Researcher: A tryptophan lies among tyrosines and a pair of aspartates at this site on a plasminogen kringle domain from the hedgehog, Erinaceus europaeus. The binder is an antibody Fv, numbered sequentially along each chain.

The target is: CKVGNGKYYRGTVSKTKTGLTCQKWSAETPHKPRFSPDENPSEGLDQNYCRNPDNDPKGPWCYTMDPEVRYEYCEIIQC

The starting design is: VH: QVQLVQSGAEVKKPGASVKVSCKASGYTDHKVDMHWVRQAPGQGLEWMGYIITSNGGTKYNEKFRGKATMTSDTSASTAYMELSSLRSDDTAVYYCARYDIADPSKVYWGQGTTVTVSS VL: DIVMTQSPSTLSASVGDRVTITCKASQDIRDWLAWYQQKPGKAPKLLISDATKLHSGVPSRFSGSGSGTEFTLTISSLQPDDFATYFCQQYYKQQLTFGQGTKLEIK

Predicted starting complex, target first:
């Protein structure tokens, strides 16, 4: 579950709200990441888990494995 | 089309401050950031930092930490960059640019704002 | 910081010439490099992204090549409109850096 906008969410949801698989934060394909683990070590950018490194008010998101969909929000239950 | 319109030229004395604005229009993508870039007379381009306009998050080039302060007003679609304690070597053209690091084809530049610091 | 070094600093050429400008990065930046054109009093204009991808509306006489640490911008047949300053810029790191520029002048 998340608190607020999920800035500190560290769960393991790895699919977007429409069921797309998240790209790993360390990967550079299919999408070059604006937010990478190396440049954002405190943001919990582990594996392909949904995260909120840019404090987005709409909540956790990820880059997607679909080359046509750069990123998408995840559905994370409020605590 | 996205357009970035910056505030007009400024002439300031040393020790003063200046606040440059950058108003976006035609903006349709909320997950982008606004970069500030300076160009001293006859010199190259120098990245100053960015602000994520949707939430106010910032990252500064360390050279400009304490000199520059970037803010935004989402309701006015406007980003601001304030320079404090101006010195003559702050004389430059200051650009805003809407830039997505991972998709440079979405980059748009403001027209530039000349700031002249002279006594 | 990733240092971007361009050469030459100034280049004199005639209409119809083939010109090349090089850009070296202080570390491997993959293909995460853009080329810009800037005319006096104007903002930079994007020419090439991802080292080789021609930006929409840019004439095909412009081309980019390279990867890793060495990159080249080529203008195959110089036109009067091409006299300007050219910059490379890396975006491999969020701390963006630019080359110092190459001024292309009419001979």
């Amino acid at each position: 579950c998340k608190v607020g906008n999920g800035k500190y969410y560290r769960g393991t949801v790895s699919k977007t709200k429409t069921g797309l698989t998240c790209q790993k934060w360390s990967a550079e394909t299919p999408h070059k990441p604006r937010f990478s683990p190396d440049e954002n070590p405190s943001e919990g950018l582990d594996q392909n888990y949904c995260r909120n490194p840019d404090n987005d008010p709409k909540g956790p998101w990820c880059y997607t494995m679909d080359p046509e969909v750069r990123y998408e929000y995840c559905e994370i239950i409020q605590c | 089309q996205v357009q970035l319109v910056q505030s007009g030229a400024e002439v300031k004395k040393p020790g003063a401050s200046v606040k440059v604005s950058c108003k976006a229009s035609g903006y349709t993508d909320h997950k982008v950031d606004m970069h500030w870039v300076r160009q001293a007379p006859g010199q190259g381009l120098e990245w100053m930092g960015y602000i994520i306009t949707s939430n106010g998050g910032t990252k500064y080039n360390e050279k400009f930490r304490g000199k520059a302060t970037m803010t935004s007003d989402t309701s006015a679609s406007t980003a601001y960059m304030e320079l404090s304690s101006l010195r003559s070597d702050d004389t430059a053209v200051y650009y805003c640019a809407r830039y997505d690091i991972a998709d440079p084809s979405k980059v748009y530049w403001g027209q530039g704002t000349t700031v002249t610091v002279s006594s | 910081d990733i240092v971007m070094t361009q050469s030459p600093s100034t280049l004199s050429a005639s209409v119809g010439d083939r010109v090349t400008i090089t850009c070296k990065a202080s570390q491997d930046i993959r293909d995460w490099l853009a080329w810009y054109q800037q005319k006096p009093g104007k903002a930079p204009k994007l020419l090439i992204s991802d080292a080789t991808k021609l930006h929409s509306g840019v004439p095909s006489r412009f081309s980019g090549s390279g990867s890793g640490t060495e990159f080249t911008l080529t203008i195959s047949s110089l036109q009067p409109d091409d006299f300007a300053t050219y910059f490379c810029q890396q975006y491999y790191k969020q701390q963006l850096t630019f080359g110092q520029g190459t001024k292309l002048e009419i001979k």

How do they meet?

Modeller: Every structure and binding outcome here is a computed prediction, not a measurement. Heavy-chain Lys31 rests against that tryptophan, target Trp61, and forms salt bridges with target Asp54 and Asp56. Heavy-chain Asp33 pairs with target Arg34, while light-chain residues meet target Glu28, Lys32 and Glu39.

Researcher: Heavy-chain Ala102, in CDR-H3, lies against target Arg70. What does A102T do?

Modeller: The modelled interface improves, making this the best design so far. Threonine contacts target Trp61, Tyr63 and Tyr71 and hydrogen-bonds to Arg70, while its backbone bonds to target Tyr63 and Arg70. Its methyl and hydroxyl groups probably suit an aromatic patch with a polar edge.

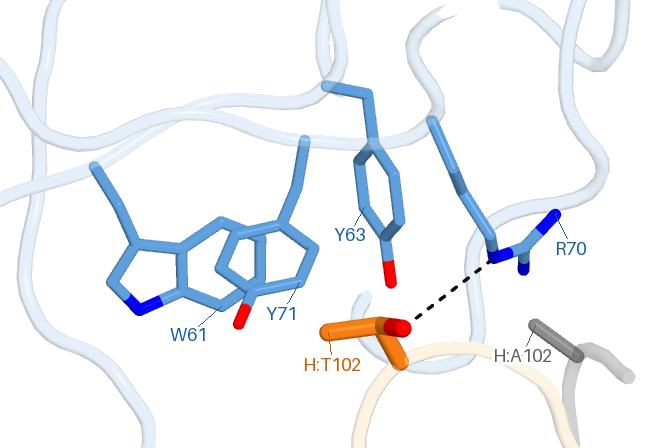
Heavy-chain A102T is shown with the old side chain in gray, the new one in orange, and target Trp61, Tyr63, Arg70 and Tyr71 in blue. Throughout, dashed lines are the polar contacts of just the one model drawn; only those that persist from model to model count as bonds in the text.

Researcher: Heavy-chain Ser54, in CDR-H2, just grazes target Pro57. How does S54L fare?

Modeller: It is probably a poorer predicted binder, so serine stays. Leucine reaches target Asp56 and Pro57, but heavy-chain Thr102 loses target Trp61, and heavy-chain Asn55 loses a hydrogen bond. Those losses may offset the added packing.

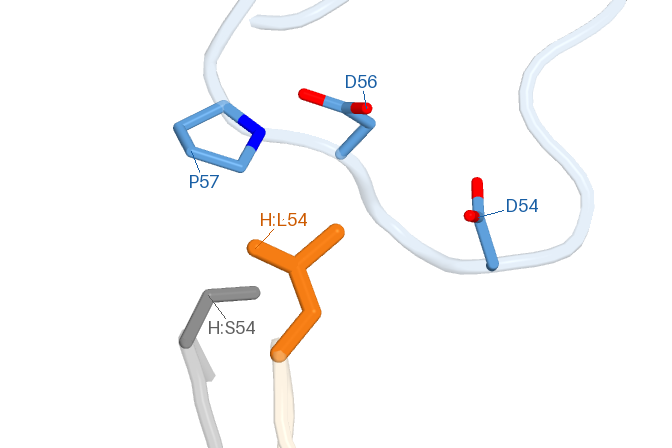
Heavy-chain S54L is shown with target Asp54, Asp56 and Pro57.

Researcher: Suppose heavy-chain T102A and S105T come with light-chain Q95P. Of the old residues, only Thr102, on the aromatic patch, has steady target contacts.

Modeller: The modelled interface deteriorates sharply, and the variant is dropped. No reliable binding arrangement emerges. Losing the threonine may contribute, as may proline's constraint on CDR-L3, but the effects cannot be separated.

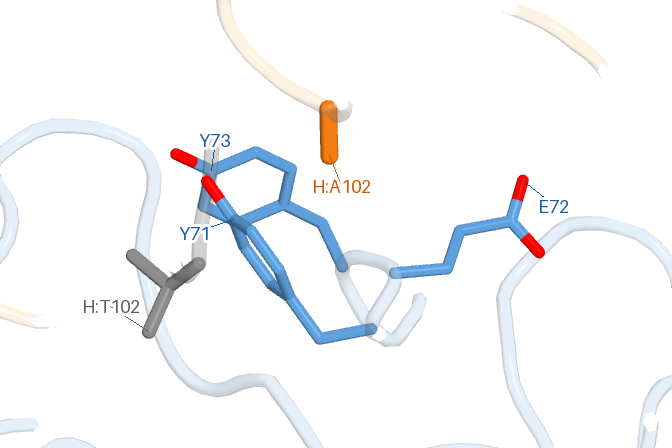
Heavy-chain T102A is shown with target Tyr71, Glu72 and Tyr73.

Researcher: What if heavy-chain T102A comes instead with heavy-chain M34I and light-chain H55Q, at CDR-H1 and CDR-L2 positions that make no lasting target contact?

Modeller: Predicted binding is about the same, and the mutations are not kept. Ala102 now touches target Lys32, while the other two positions still make no steady contact. Heavy-chain Asp29 gains a salt bridge to target Lys58, which may help compensate for the missing threonine.

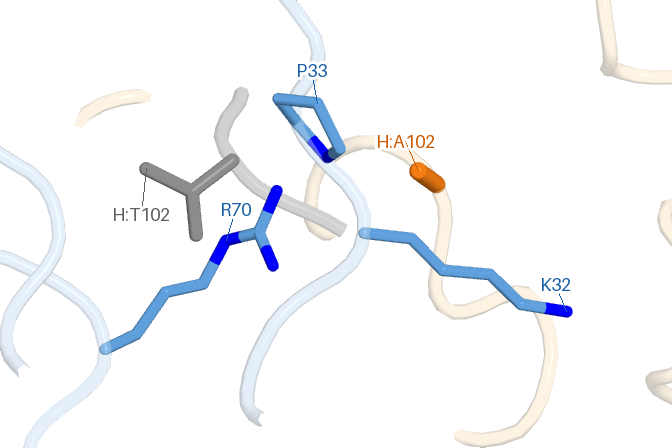
Heavy-chain T102A is shown with target Lys32, Pro33 and Arg70.

Researcher: In the best design so far, heavy-chain Ile52 of CDR-H2 sits against target Asp54. What about I52L?

Modeller: The two are level by the score, so isoleucine remains. Leucine touches target Phe35 as well as Asp54, but heavy-chain Ile101 loses both. The packing seems simply to pass from one side chain to another.

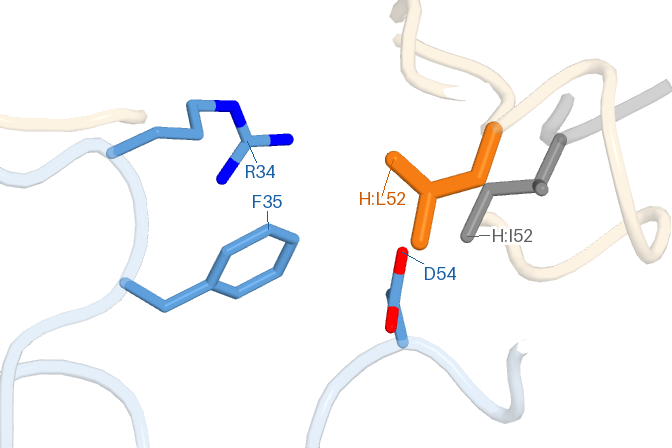
Heavy-chain I52L is shown with target Arg34, Phe35 and Asp54.

Researcher: Heavy-chain Tyr50, in the same loop, now only brushes target Arg34. What happens with Y50E?

Modeller: The modelled interface holds steady, and tyrosine stays. Glutamate forms a salt bridge with target Arg34, but heavy-chain His30 loses its hydrogen bonds to target Asp56 and Tyr73. The new charge pair may be cancelled by such losses.

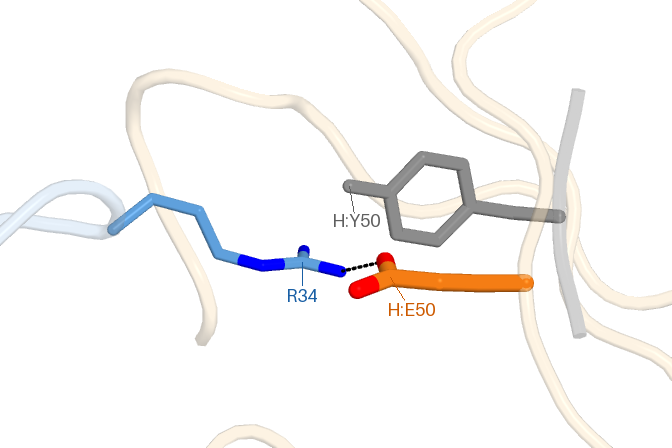
Heavy-chain Y50E is shown with target Arg34.

Researcher: Light-chain Arg30, in CDR-L1, has a salt bridge to target Glu28. What does R30H do?

Modeller: It is a comparable predicted binder and is not carried forward. The antibody sits differently, with histidine against target Thr18, so the comparison says little about the value of the salt bridge itself.

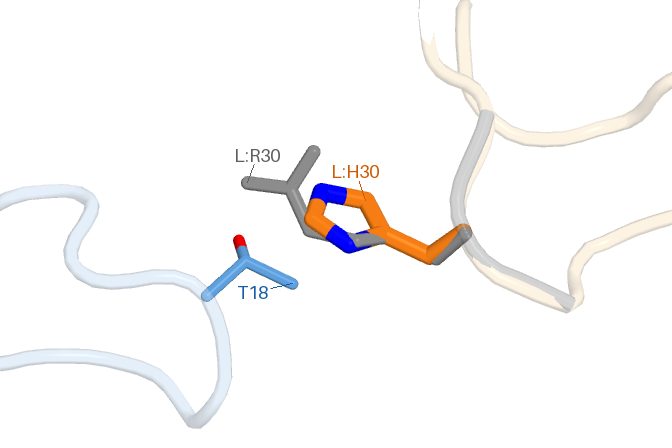
Light-chain R30H is shown with target Thr18.

Researcher: Heavy-chain Asp100, in CDR-H3, has only marginal contact with target Arg34. And D100W?

Modeller: That mutation is predicted to destabilize the complex, so aspartate remains. Tryptophan hardly reaches target Arg34 either, and heavy-chain His30 loses its hydrogen bonds. The ring may disturb neighbouring loops while adding little contact of its own.

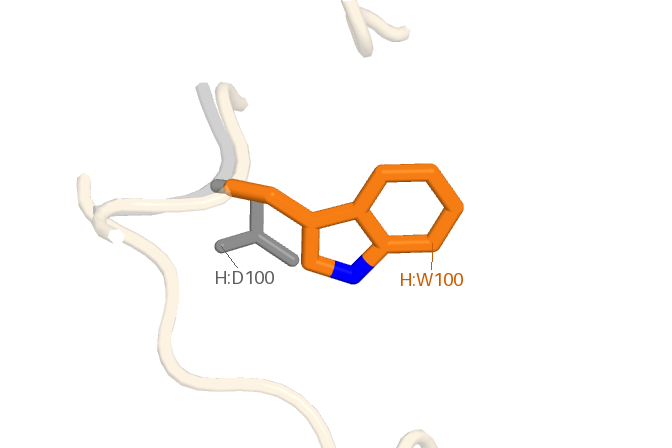
Heavy-chain D100W is shown with no target residue near enough to draw.

Researcher: Light-chain Tyr92, in CDR-L3, skims target Glu28. How does Y92K compare?

Modeller: It is slightly superior by the score and becomes the best design so far. Lysine only grazes target Glu39, while light-chain Trp32 gains a hydrogen bond to target Glu28. A positive charge plausibly suits this acidic neighbourhood even without a salt bridge.

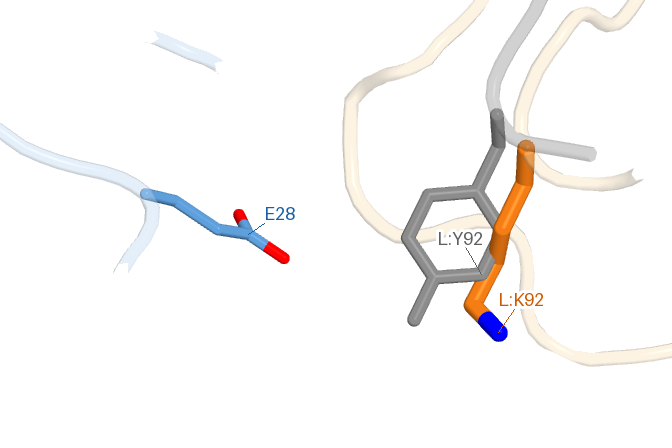
Light-chain Y92K is shown with target Glu28.

Researcher: Consider heavy-chain D33Q and N55P with light-chain W32D. Asp33 pairs with target Arg34, and Asn55 bonds to the backbone of target Asp54 and Asn55. Trp32 lies against target Glu28, Lys32 and Pro33.

Modeller: This is a far poorer predicted binder and is set aside. It has no dependable placement on the target. The variant removes a charge, a hydrogen-bonding amide and a broad aromatic face together, and any of these could matter.

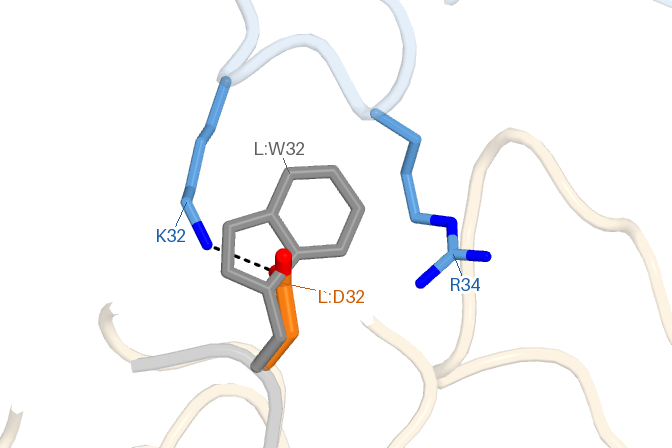
Light-chain W32D is shown with target Lys32 and Arg34.

Researcher: Light-chain Lys92 is just within reach of target Glu39. What about K92R?

Modeller: The score is essentially unchanged, so lysine stays. Arginine forms a salt bridge with target Asp38, as does light-chain Lys93. These contacts do not explain the flat result, though exposed charge pairs often gain little over contact with water.

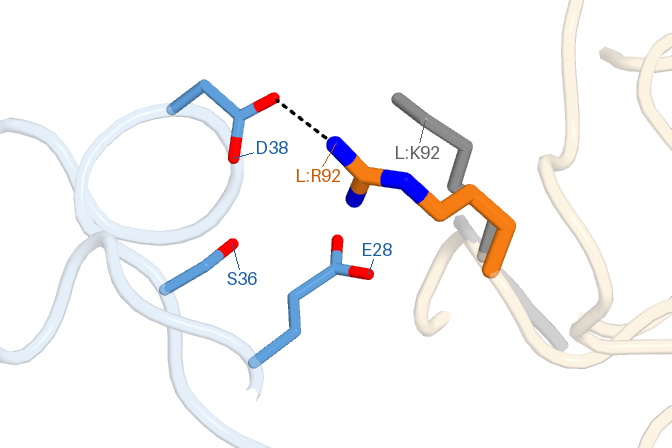
Light-chain K92R is shown with target Glu28, Ser36 and Asp38.

Researcher: Heavy-chain His30, in CDR-H1, hydrogen-bonds to target Asp56 and Tyr73 and touches target Lys58. What does H30F do?

Modeller: The modelled interface deteriorates greatly, and histidine is retained. No clear binding arrangement is predicted. Phenylalanine lacks histidine's ring nitrogens, but other variants lose those hydrogen bonds at little cost, so the larger, nonpolar ring may itself fit badly.

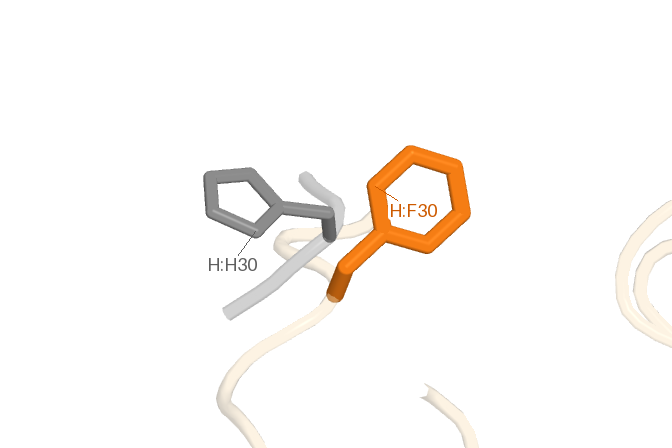
Heavy-chain H30F is shown with no target residue close enough to draw.

Researcher: How about heavy-chain M34I and S54L with light-chain Q94M? Met34 has no steady target contact, Ser54 grazes target Pro57, and the backbone of Gln94 bonds to target Glu39.

Modeller: Together they are predicted to stabilize the complex, and all three enter the best design so far. Leu54 packs against target Pro57 and Met94 against target Arg34, while Ile34 stays off the interface. Methionine may suit the arginine's hydrocarbon stem, but no single mutation can take the credit, and S54L alone is probably unfavorable in the earlier background.

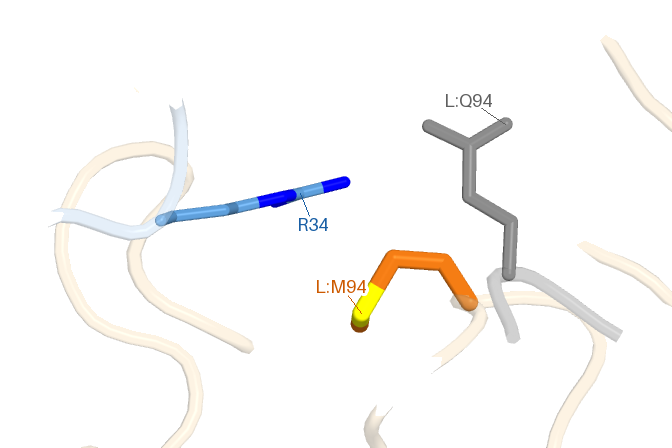
Light-chain Q94M is shown with target Arg34.

Researcher: Heavy-chain Thr102 still contacts target Trp61, Tyr63, Arg70 and Tyr71. What does T102A do by itself here?

Modeller: The variant is inferior by the score, so threonine stays. Alanine keeps contact with target Arg70 and Tyr71 but loses Trp61, Tyr63 and the side-chain hydrogen bond. Heavy-chain Asp103 also loses its salt bridge to target Arg70. This suggests that threonine both fills the patch and helps position the loop.

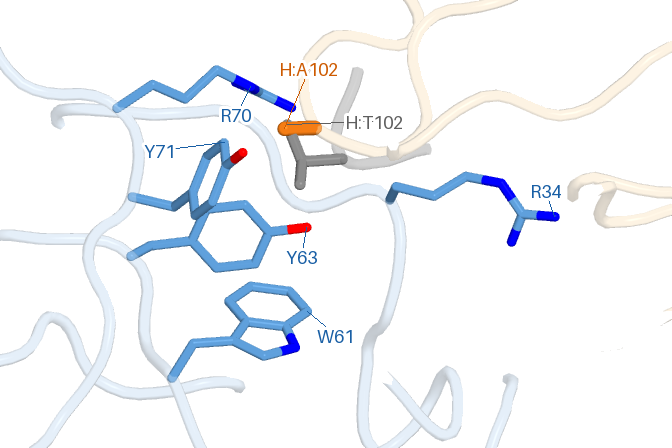
Heavy-chain T102A is shown with target Arg34, Trp61, Tyr63, Arg70 and Tyr71.

Researcher: And heavy-chain T102I, starting from those same threonine contacts?

Modeller: It is predicted to destabilize the complex severely and is not kept. Its placement is too uncertain to assign contacts. Isoleucine shares threonine's branching but has an ethyl group in place of the hydroxyl, so it may crowd the site as well as forfeit a hydrogen bond.

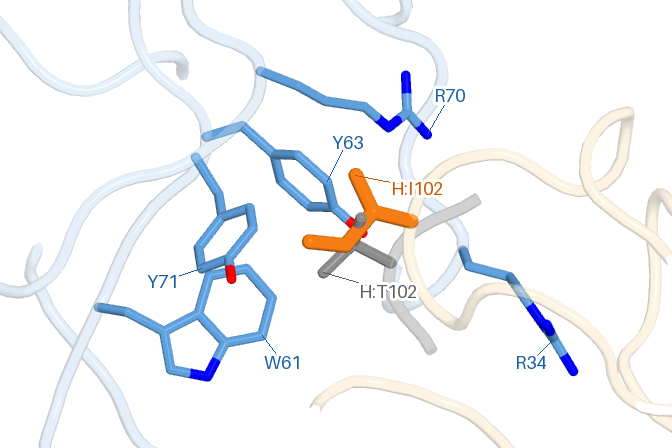
Heavy-chain T102I is shown with target Arg34, Trp61, Tyr63, Arg70 and Tyr71.

Researcher: Take heavy-chain L54S, I101V and T102A together. Leu54 touches target Pro57, and Thr102 sits on the aromatic patch. Ile101 lies against target Phe35 and Asp54, with a backbone bond to target Arg34.

Modeller: The result is far inferior by the score, and none is adopted. The antibody shifts, leaving Ser54 bonded to the backbone of target Asp54, Val101 against target Arg34 and Ala102 against target Arg70. Shrinking three side chains at once probably removes too much packing.

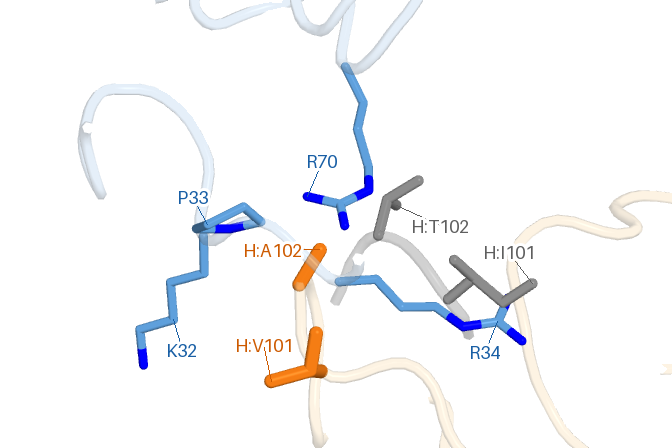
Heavy-chain T102A and I101V are shown with target Lys32, Pro33, Arg34 and Arg70.

Researcher: Heavy-chain Lys31, in CDR-H1, pairs with target Asp54 and Asp56 and lies along target Trp61, Tyr71 and Tyr73. What happens with K31Y?

Modeller: It gives a much poorer predicted binder, so lysine remains. The antibody finds no convincing position. Lysine offers a slim chain to the rings and a positive tip to the aspartates, a combination that bulky, neutral tyrosine presumably cannot replace.

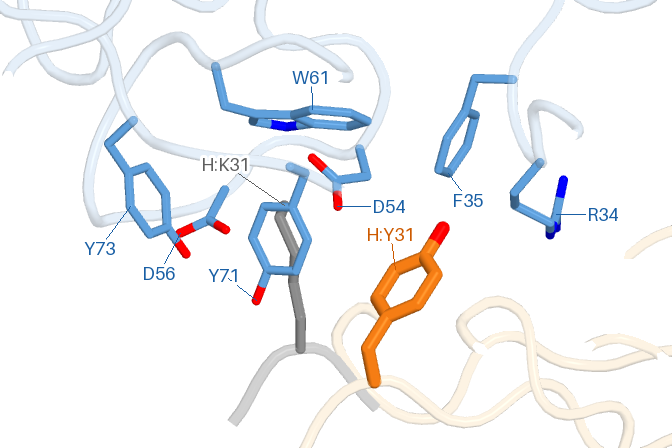
Heavy-chain K31Y is shown with target residues including Asp54, Asp56, Trp61, Tyr71 and Tyr73.

Researcher: Which design is best overall?

Modeller: The one carrying heavy-chain M34I, S54L and A102T with light-chain Y92K and Q94M. It is a far better predicted binder than the start, though confidence in its modelled interface is moderate.

Its sequence is: VH: QVQLVQSGAEVKKPGASVKVSCKASGYTDHKVDIHWVRQAPGQGLEWMGYIITLNGGTKYNEKFRGKATMTSDTSASTAYMELSSLRSDDTAVYYCARYDITDPSKVYWGQGTTVTVSS VL: DIVMTQSPSTLSASVGDRVTITCKASQDIRDWLAWYQQKPGKAPKLLISDATKLHSGVPSRFSGSGSGTEFTLTISSLQPDDFATYFCQQYKKMQLTFGQGTKLEIK

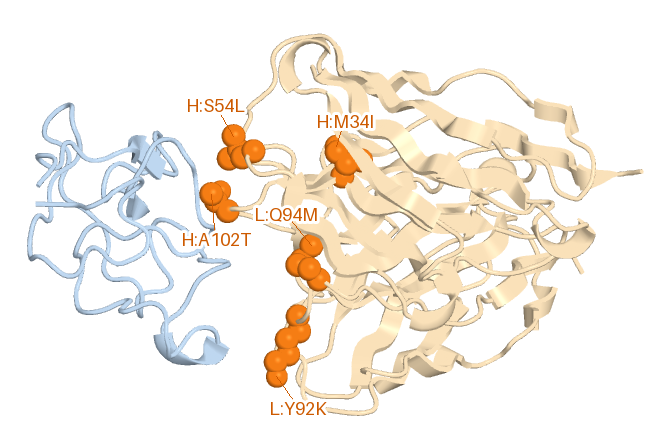
The whole final complex is shown with the target in pale blue, the binder in pale orange, and side chains that differ from the start as orange spheres.

Researcher: What does this target want from a binder?

Modeller: The predictions favor lysine at heavy-chain 31, reaching along the target's aromatic rings to Asp54 and Asp56. They also favor small, polar threonine at heavy-chain 102, against target Trp61, Tyr63, Arg70 and Tyr71. Alanine there is usually poorer, although one combination tolerates it.

Around that core, heavy-chain Asp33 and Asp103 pair with target Arg34 and Arg70, and light-chain Asp31 and Asp50 with target Lys32. Heavy-chain Leu54 and Ile101 and light-chain Trp32 and Met94 supply packing, though their separate contributions to this design are unresolved. A positive residue at light-chain 92 is slightly favored, while extra salt bridges do not automatically help.

The predictions argue against phenylalanine at heavy-chain 30, tyrosine at 31, tryptophan at 100 and isoleucine at 102, each of which puts a bulkier, more hydrophobic side chain where a polar or charged one is preferred.